# Editing a minibinder against 6,7-dimethyl-8-ribityllumazine synthase

The target is 6,7-dimethyl-8-ribityllumazine synthase from Cutibacterium acnes.

Target sequence: MSSRTTLGLSAPDLSGLDGSGLKVAVVAAQWHGTVMTGLLDGALRGLVDSGVHDPAVIRVPGSFELPVACASLADHFDALVALGVIIRGGTPHFDYVCDAATRGITDVAVRTKTPIGFGILTCDDEAQALDRAGLEGSHEDKGYEAAQAAIATLTALSTALASGPS

Starting binder sequence: SSYYELSDEDFDILMQAQIYAFAKAAEINPNAFGFEGLSAEDFESAYADMYDYMREHGASEEFLAFFADFAAEEVEEYKQNQ

Structure prediction before any mutation:
């Protein structure tokens, strides 16, 4: 059993997840390249820590395209991880993009019954986004968390459905 | 600004418009995913297709005006990243 406090960081210990044999896609927006690099690297670390081998990485222009991309991919993967960043000062359409991305990802996950790790940052400014992106000096690692949440959800559902009707 | 949300009707129409546009993009580039690899002209056409779809399916005038402005910025960003 690993110590969760050895490095002075507070994070869930999900090291017991077994993602081996799972097909996972990471769907990542391109806008805000430094933040997105942190989110993507974090998600890939989270998947590796969960035993997921060779996740597909698919890029879309921005967070607005994440729901339809996830909808198109859901039939081909066991789980998805959606990564994006929306910054209030970076778009005059902040409220619409946040609403579309959040409701869209939720709608896709429910309609397709596919776990989607939610790694879409909605921030007031870039400094806040950088702080959540798992970069050097960041206080949060939201890409990592999103990846592990996706695998934890899939594992729980797969266990439950293995005892189901057919 | 921070409290306005899409209506359920506008949201549903938007999702269908995006699916429609993705399907048309796949006709242009069947070996790619979504809008990947589109020329700037074809990317702009995809957003125009979404707008036309939403207008024809009854999206609110407020949302259509937002979408037109949003699409113009997305197309410009796409051109700058080509």

All structures here are modeled, and the effects on binding are estimates that no experiment has checked.

## Helix 1 against target V68 and R103

The first trial, F22L, is predicted to be neutral, so the starting design remains the running best. In binder helix 1, F22 rests against target V68 and A69. The smaller leucine keeps only V68, while binder Y78 picks up target P61. An aromatic ring seems optional here.

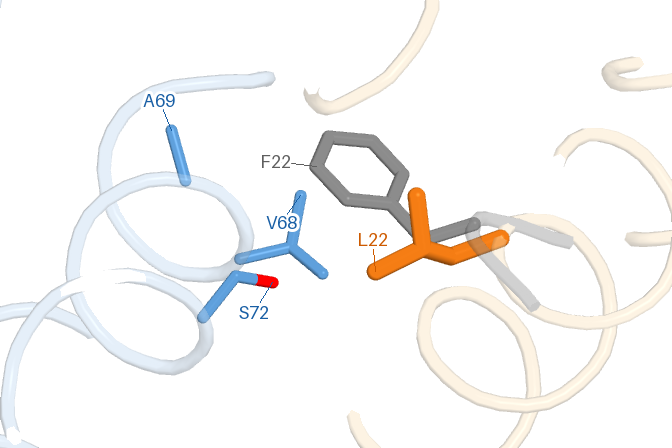
F22L beside target V68, A69 and S72, with the old side chain gray, the new one orange and target residues blue. Here and below, any dashes link polar atoms that lie close in one sampled model; the discussion ignores those that don't recur across predictions.

F11L, on the same helix, leaves predicted affinity about level and is not kept. Phenylalanine covers target R103 and G104, whereas leucine reaches only R103. New contacts elsewhere, such as binder Y47 with target F64, may offset the loss.

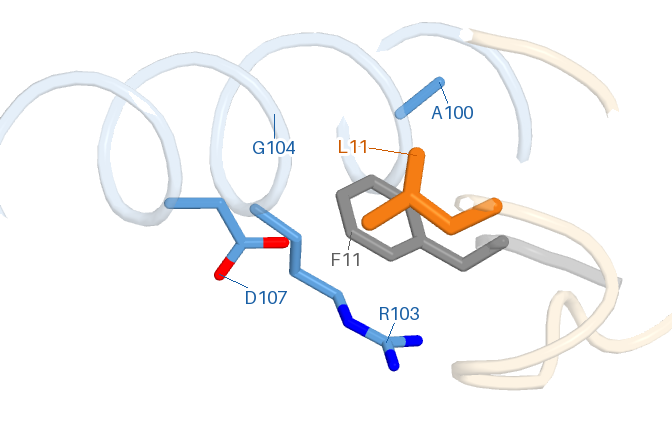
F11L with target A100, R103, G104 and D107.

With Q18V, predicted affinity falls. Binder Q18 lies against target F64 and V68 and hydrogen bonds to the F64 backbone. The variant cannot be placed reliably on the target, but a short, branched valine plausibly fits this spot less well than the longer, flexible glutamine.

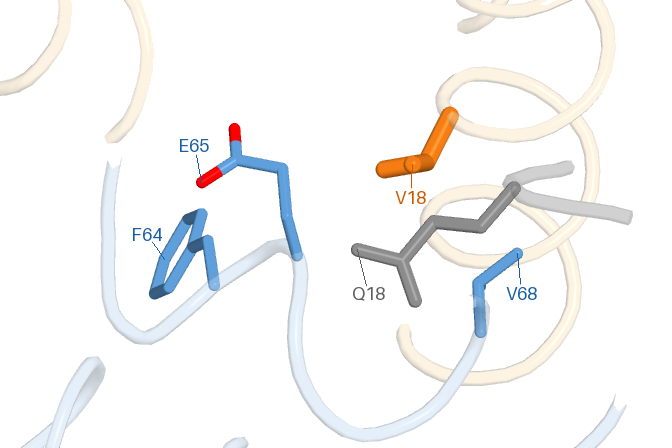
Q18V with target F64, E65 and V68.

## Around target F64 and the binder's N-terminal end

Together, F43H, F67S and D69G are expected to reduce affinity. Binder F43 in helix 2 meets target P61. In helix 3, binder F67 meets target F64, and D69 only grazes target H93. The variant's binding mode is uncertain. Making two hydrophobic contacts polar is a likely cost, though no single edit can be blamed.

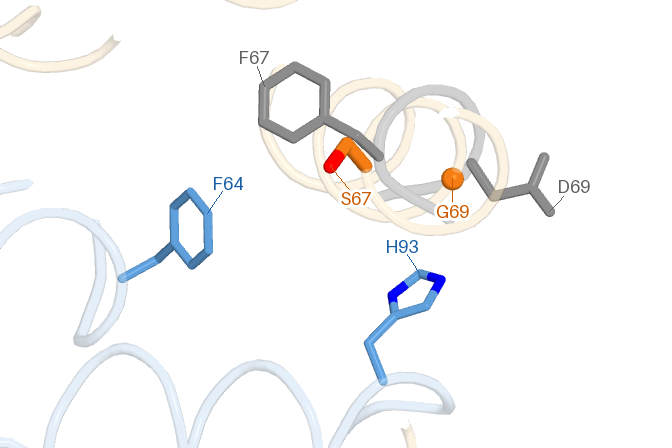
F67S and D69G near target F64 and H93, with the variant laid onto the earlier design's pose.

D8E makes essentially no difference to predicted affinity, and D8 stays. This helix 1 aspartate forms a salt bridge with target R103, while the longer glutamate finds no lasting partner. That suggests the bridge contributes little, as is common for ion pairs exposed to water.

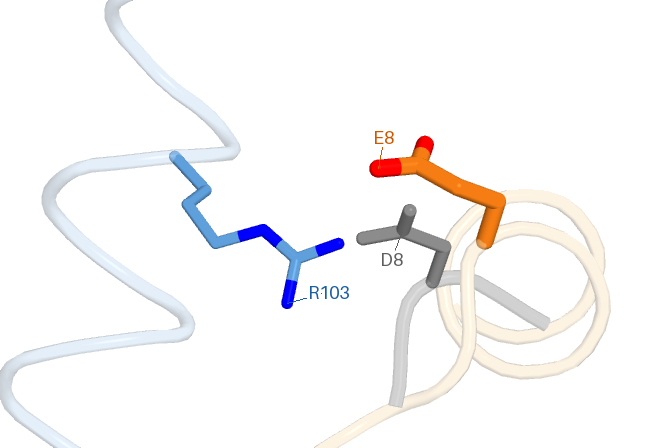
D8E with target R103.

The combination of L6Y, F22M and F66L is predicted to be deleterious. In the binder's N-terminal loop, L6 sits on target Y96 and A100, with backbone hydrogen bonds to D99 and R103. Binder F22 contacts target V68 and A69, and binder F66 contacts target H93 and Y96. Three packing sites change at once, and without a dependable model of the new complex, the cause stays open.

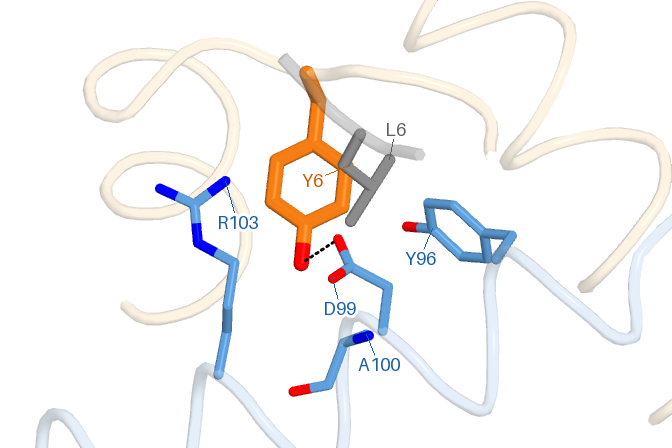
L6Y with target Y96, D99, A100 and R103.

Predicted affinity is lower for F67K. The edit replaces a ring that touches target F64 with a charged chain, and the binder no longer settles into a clear position. Both this result and the earlier trial containing F67S are consistent with a need for hydrophobic bulk here.

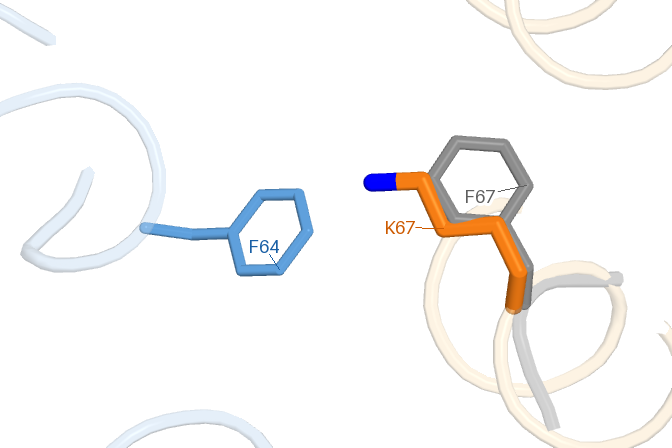
F67K with target F64.

S2N, Q18F and F66D jointly lower predicted affinity, leaving the start as the running best. Binder S2 only brushes target D95, so the other edits are likelier causes. Phenylalanine may crowd the space beside target F64 and V68, and aspartate puts a charge where a ring met target H93 and Y96. The variant's placement is too uncertain to confirm either idea.

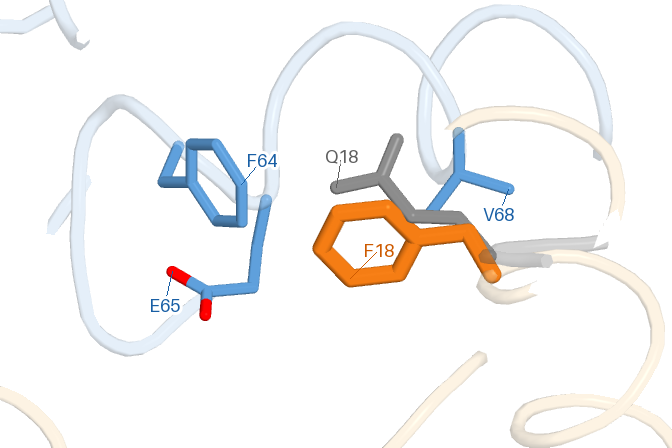
Q18F with target F64, E65 and V68.

## Helices 2 and 3 facing target F64 and E65

With E36G, Y47R and E74R, predicted affinity rises, and all three edits enter the running best. Previously, binder E74 sits close to the like charge of target E65. R74 instead forms a salt bridge with E65 and lies against target W31 and F64. Binder R47 also pairs with E65, replacing the tyrosine's hydrogen bond, while loop residue 36 goes from no stable contact to grazing target P61.

Turning repulsion into attraction is an appealing explanation, although this trial does not isolate it. The gain comes even though binder Q18 loses its hydrogen bond to the target backbone, so that bond appears dispensable.

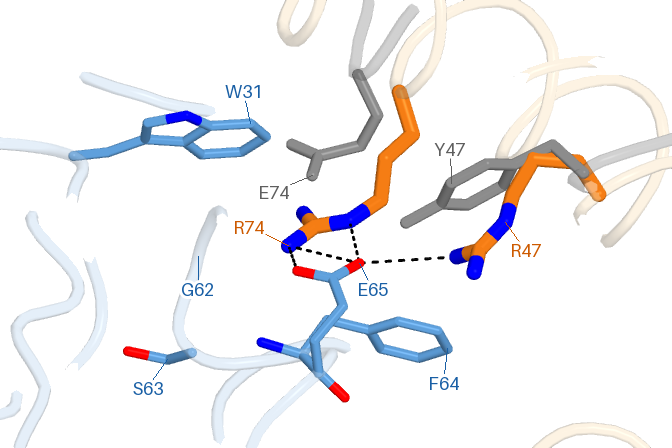
E74R and Y47R with target W31, G62, S63, F64 and E65.

L14R, I19L and F70W are expected to reduce affinity sharply and are discarded. Binder L14 leans on target F64, I19 skims target V68 and A71, and F70 nestles among target F64, H93, Y96 and V97. No trustworthy arrangement emerges for the variant. A charge beside the F64 ring or an oversized tryptophan could each disrupt this largely hydrophobic cluster.

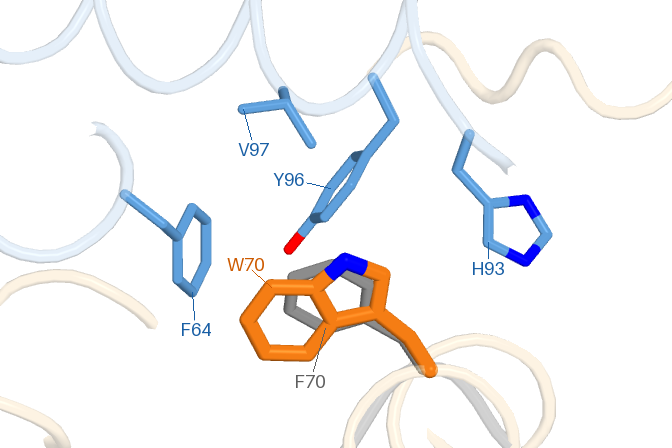
F70W with target F64, H93, Y96 and V97.

R47Y makes predicted affinity much higher, giving a new running best that retains G36 and R74. The restored tyrosine trades arginine's salt bridge with target E65 for a hydrogen bond and also presses against target F64. Elsewhere, binder F11 gains target D107. With binder R74 already pairing with E65, a ring that combines packing and hydrogen bonding may be worth more than a second positive charge. The earlier three-edit gain apparently comes despite Y47R.

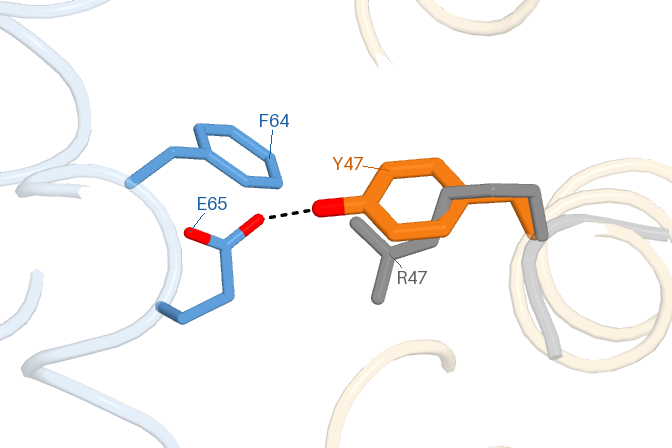
R47Y with target F64 and E65.

## The F33 loop and neighboring aromatic contacts

Predicted affinity falls steeply with L6M, F33Q and Y47R. Binder M6 keeps target Y96 and adds A100, but lacks leucine's backbone hydrogen bond to R103. Binder F33 spans target I58, S72 and L73, whereas glutamine hardly reaches I58 and R59. Binder R47 regains the salt bridge to target E65 and gives up F64. Since Y47R undoes the preceding large gain, it could explain much of the drop by itself.

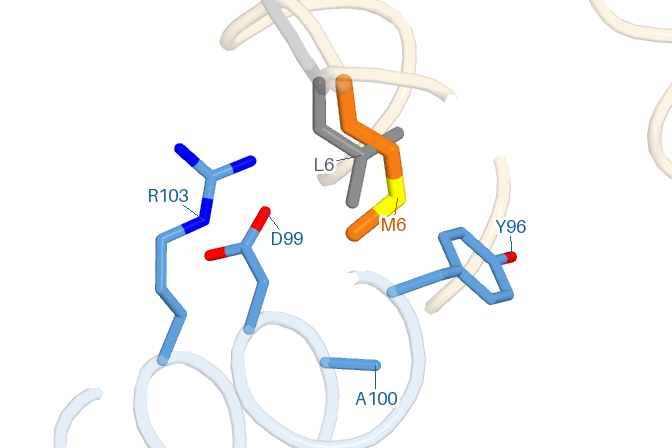
L6M with target Y96, D99, A100 and R103.

On its own, F66H is predicted to be deleterious. The helix 3 phenylalanine touches both target H93 and Y96, but histidine holds only Y96. A smaller, more polar ring probably covers this aromatic pair less well.

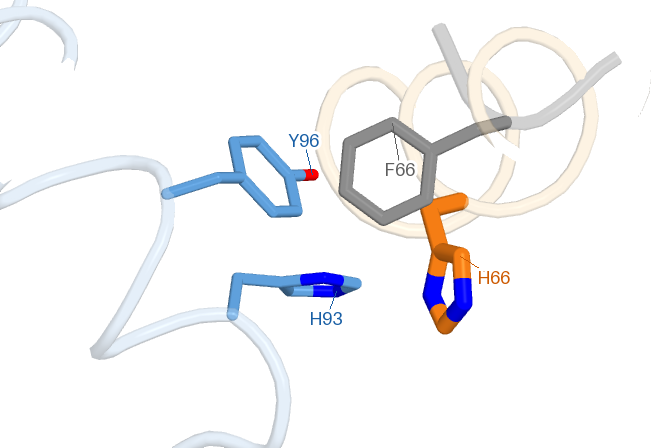
F66H with target H93 and Y96.

Y47K is expected to reduce affinity, so tyrosine stays. Lysine makes a salt bridge to target E65 in place of the hydrogen bond, but loses the packing against target F64. Both positive side chains now trail tyrosine, which suggests that matching the charge cannot replace the ring.

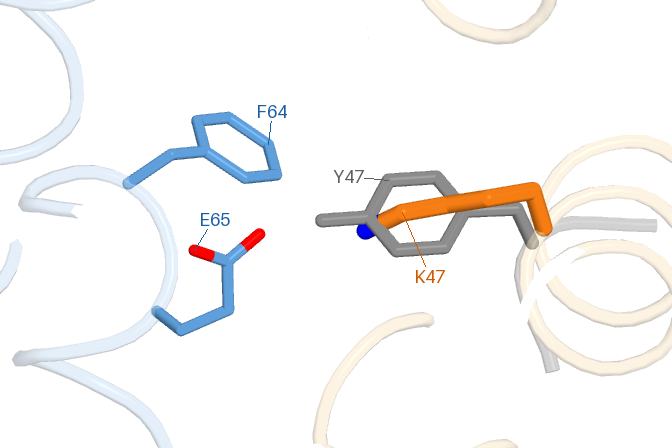
Y47K with target F64 and E65.

For F33Y, Y47R and F66D together, predicted affinity is far lower. Binder Y33 retains target I58 and L73 but loses S72. Binder R47 pairs with target E65 and this time keeps F64, while binder D66 preserves contact with target H93 and Y96 and adds a hydrogen bond to H93. These contacts do not explain so large a fall, though Y47R is already predicted to be costly alone.

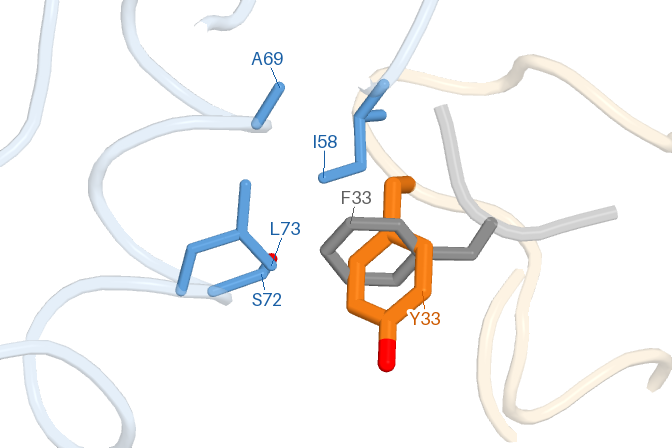
F33Y with target I58, A69, S72 and L73.

## The N-terminal loop beside target Y96

E5P is predicted to be beneficial and joins the running best. Neither glutamate nor proline holds a contact with the target, but the neighboring residues shift. Binder S2 gains a backbone hydrogen bond to target D95, and binder Y4 settles onto target D95 and Y96 as binder Y3 leaves D95. Proline restricts the backbone, so it may favor a loop shape that presents these residues to the target helix.

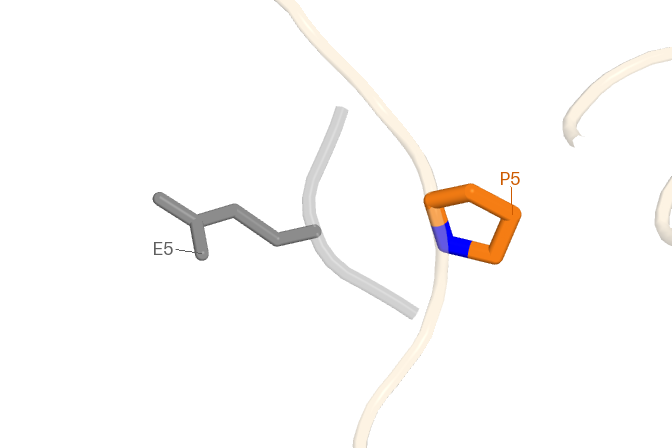
E5P, with the old binder laid onto the new pose and no target residue close enough to draw.

With L6I, predicted affinity falls, and leucine is retained. Binder L6 lies against target Y96 and R103, with a backbone hydrogen bond to R103. Isoleucine keeps that bond, adds one to target D99 and contacts Y96 and A100. However, the newly gained contacts of binder S2 and Y4 disappear. Branching next to the backbone may disturb the loop enough to outweigh the local gains.

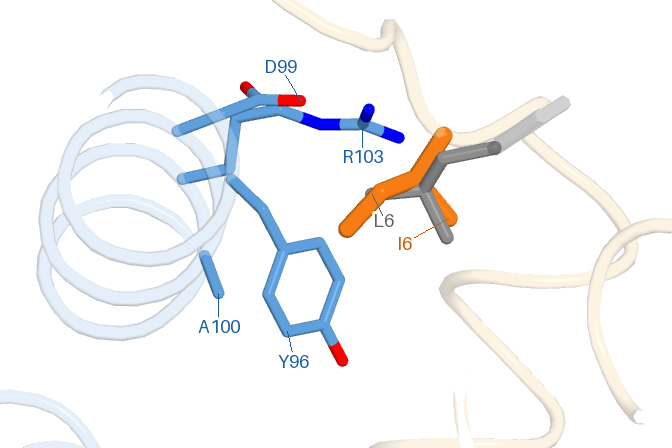
L6I with target Y96, D99, A100 and R103.

## The interface as a whole

The best design overall carries E5P, E36G and E74R, and its predicted affinity is much higher than that of the start.

Final sequence: SSYYPLSDEDFDILMQAQIYAFAKAAEINPNAFGFGGLSAEDFESAYADMYDYMREHGASEEFLAFFADFAAERVEEYKQNQ

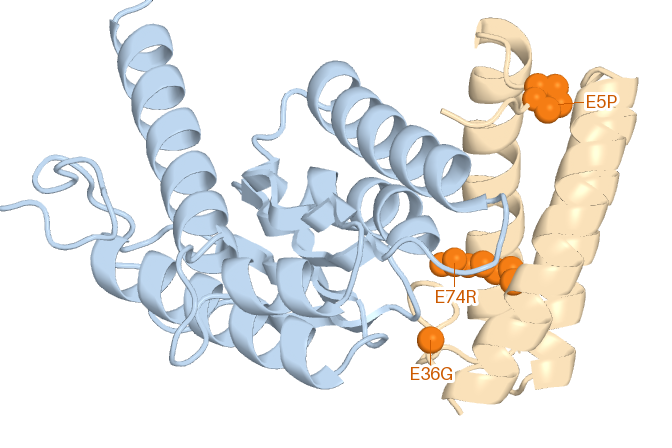
The final complex, with the target pale blue, the binder pale orange and side chains that differ from the start shown as orange spheres.

The predictions favor a binder that surrounds target F64 and the nearby H93 and Y96 with hydrophobic side chains, here L14, Y47, F66 and F70. Single edits support phenylalanine at binder positions 66 and 67 and glutamine at 18. The case for binder L14 and F70, and for F33 against target I58 and L73, rests only on contacts and combined edits. Binder positions 11 and 22 tolerate leucine, and position 8 tolerates glutamate.

At target E65, the favored arrangement is tyrosine at binder position 47 and arginine at 74, each combining a polar interaction with packing, although the benefit of R74 is never separated from that of G36. Near target D95 and Y96, the models prefer a binder loop with proline at 5 and leucine at 6. They argue against isoleucine at 6, valine at 18, a positive charge in place of Y47, and polar or charged replacements for the rings at 66 and 67.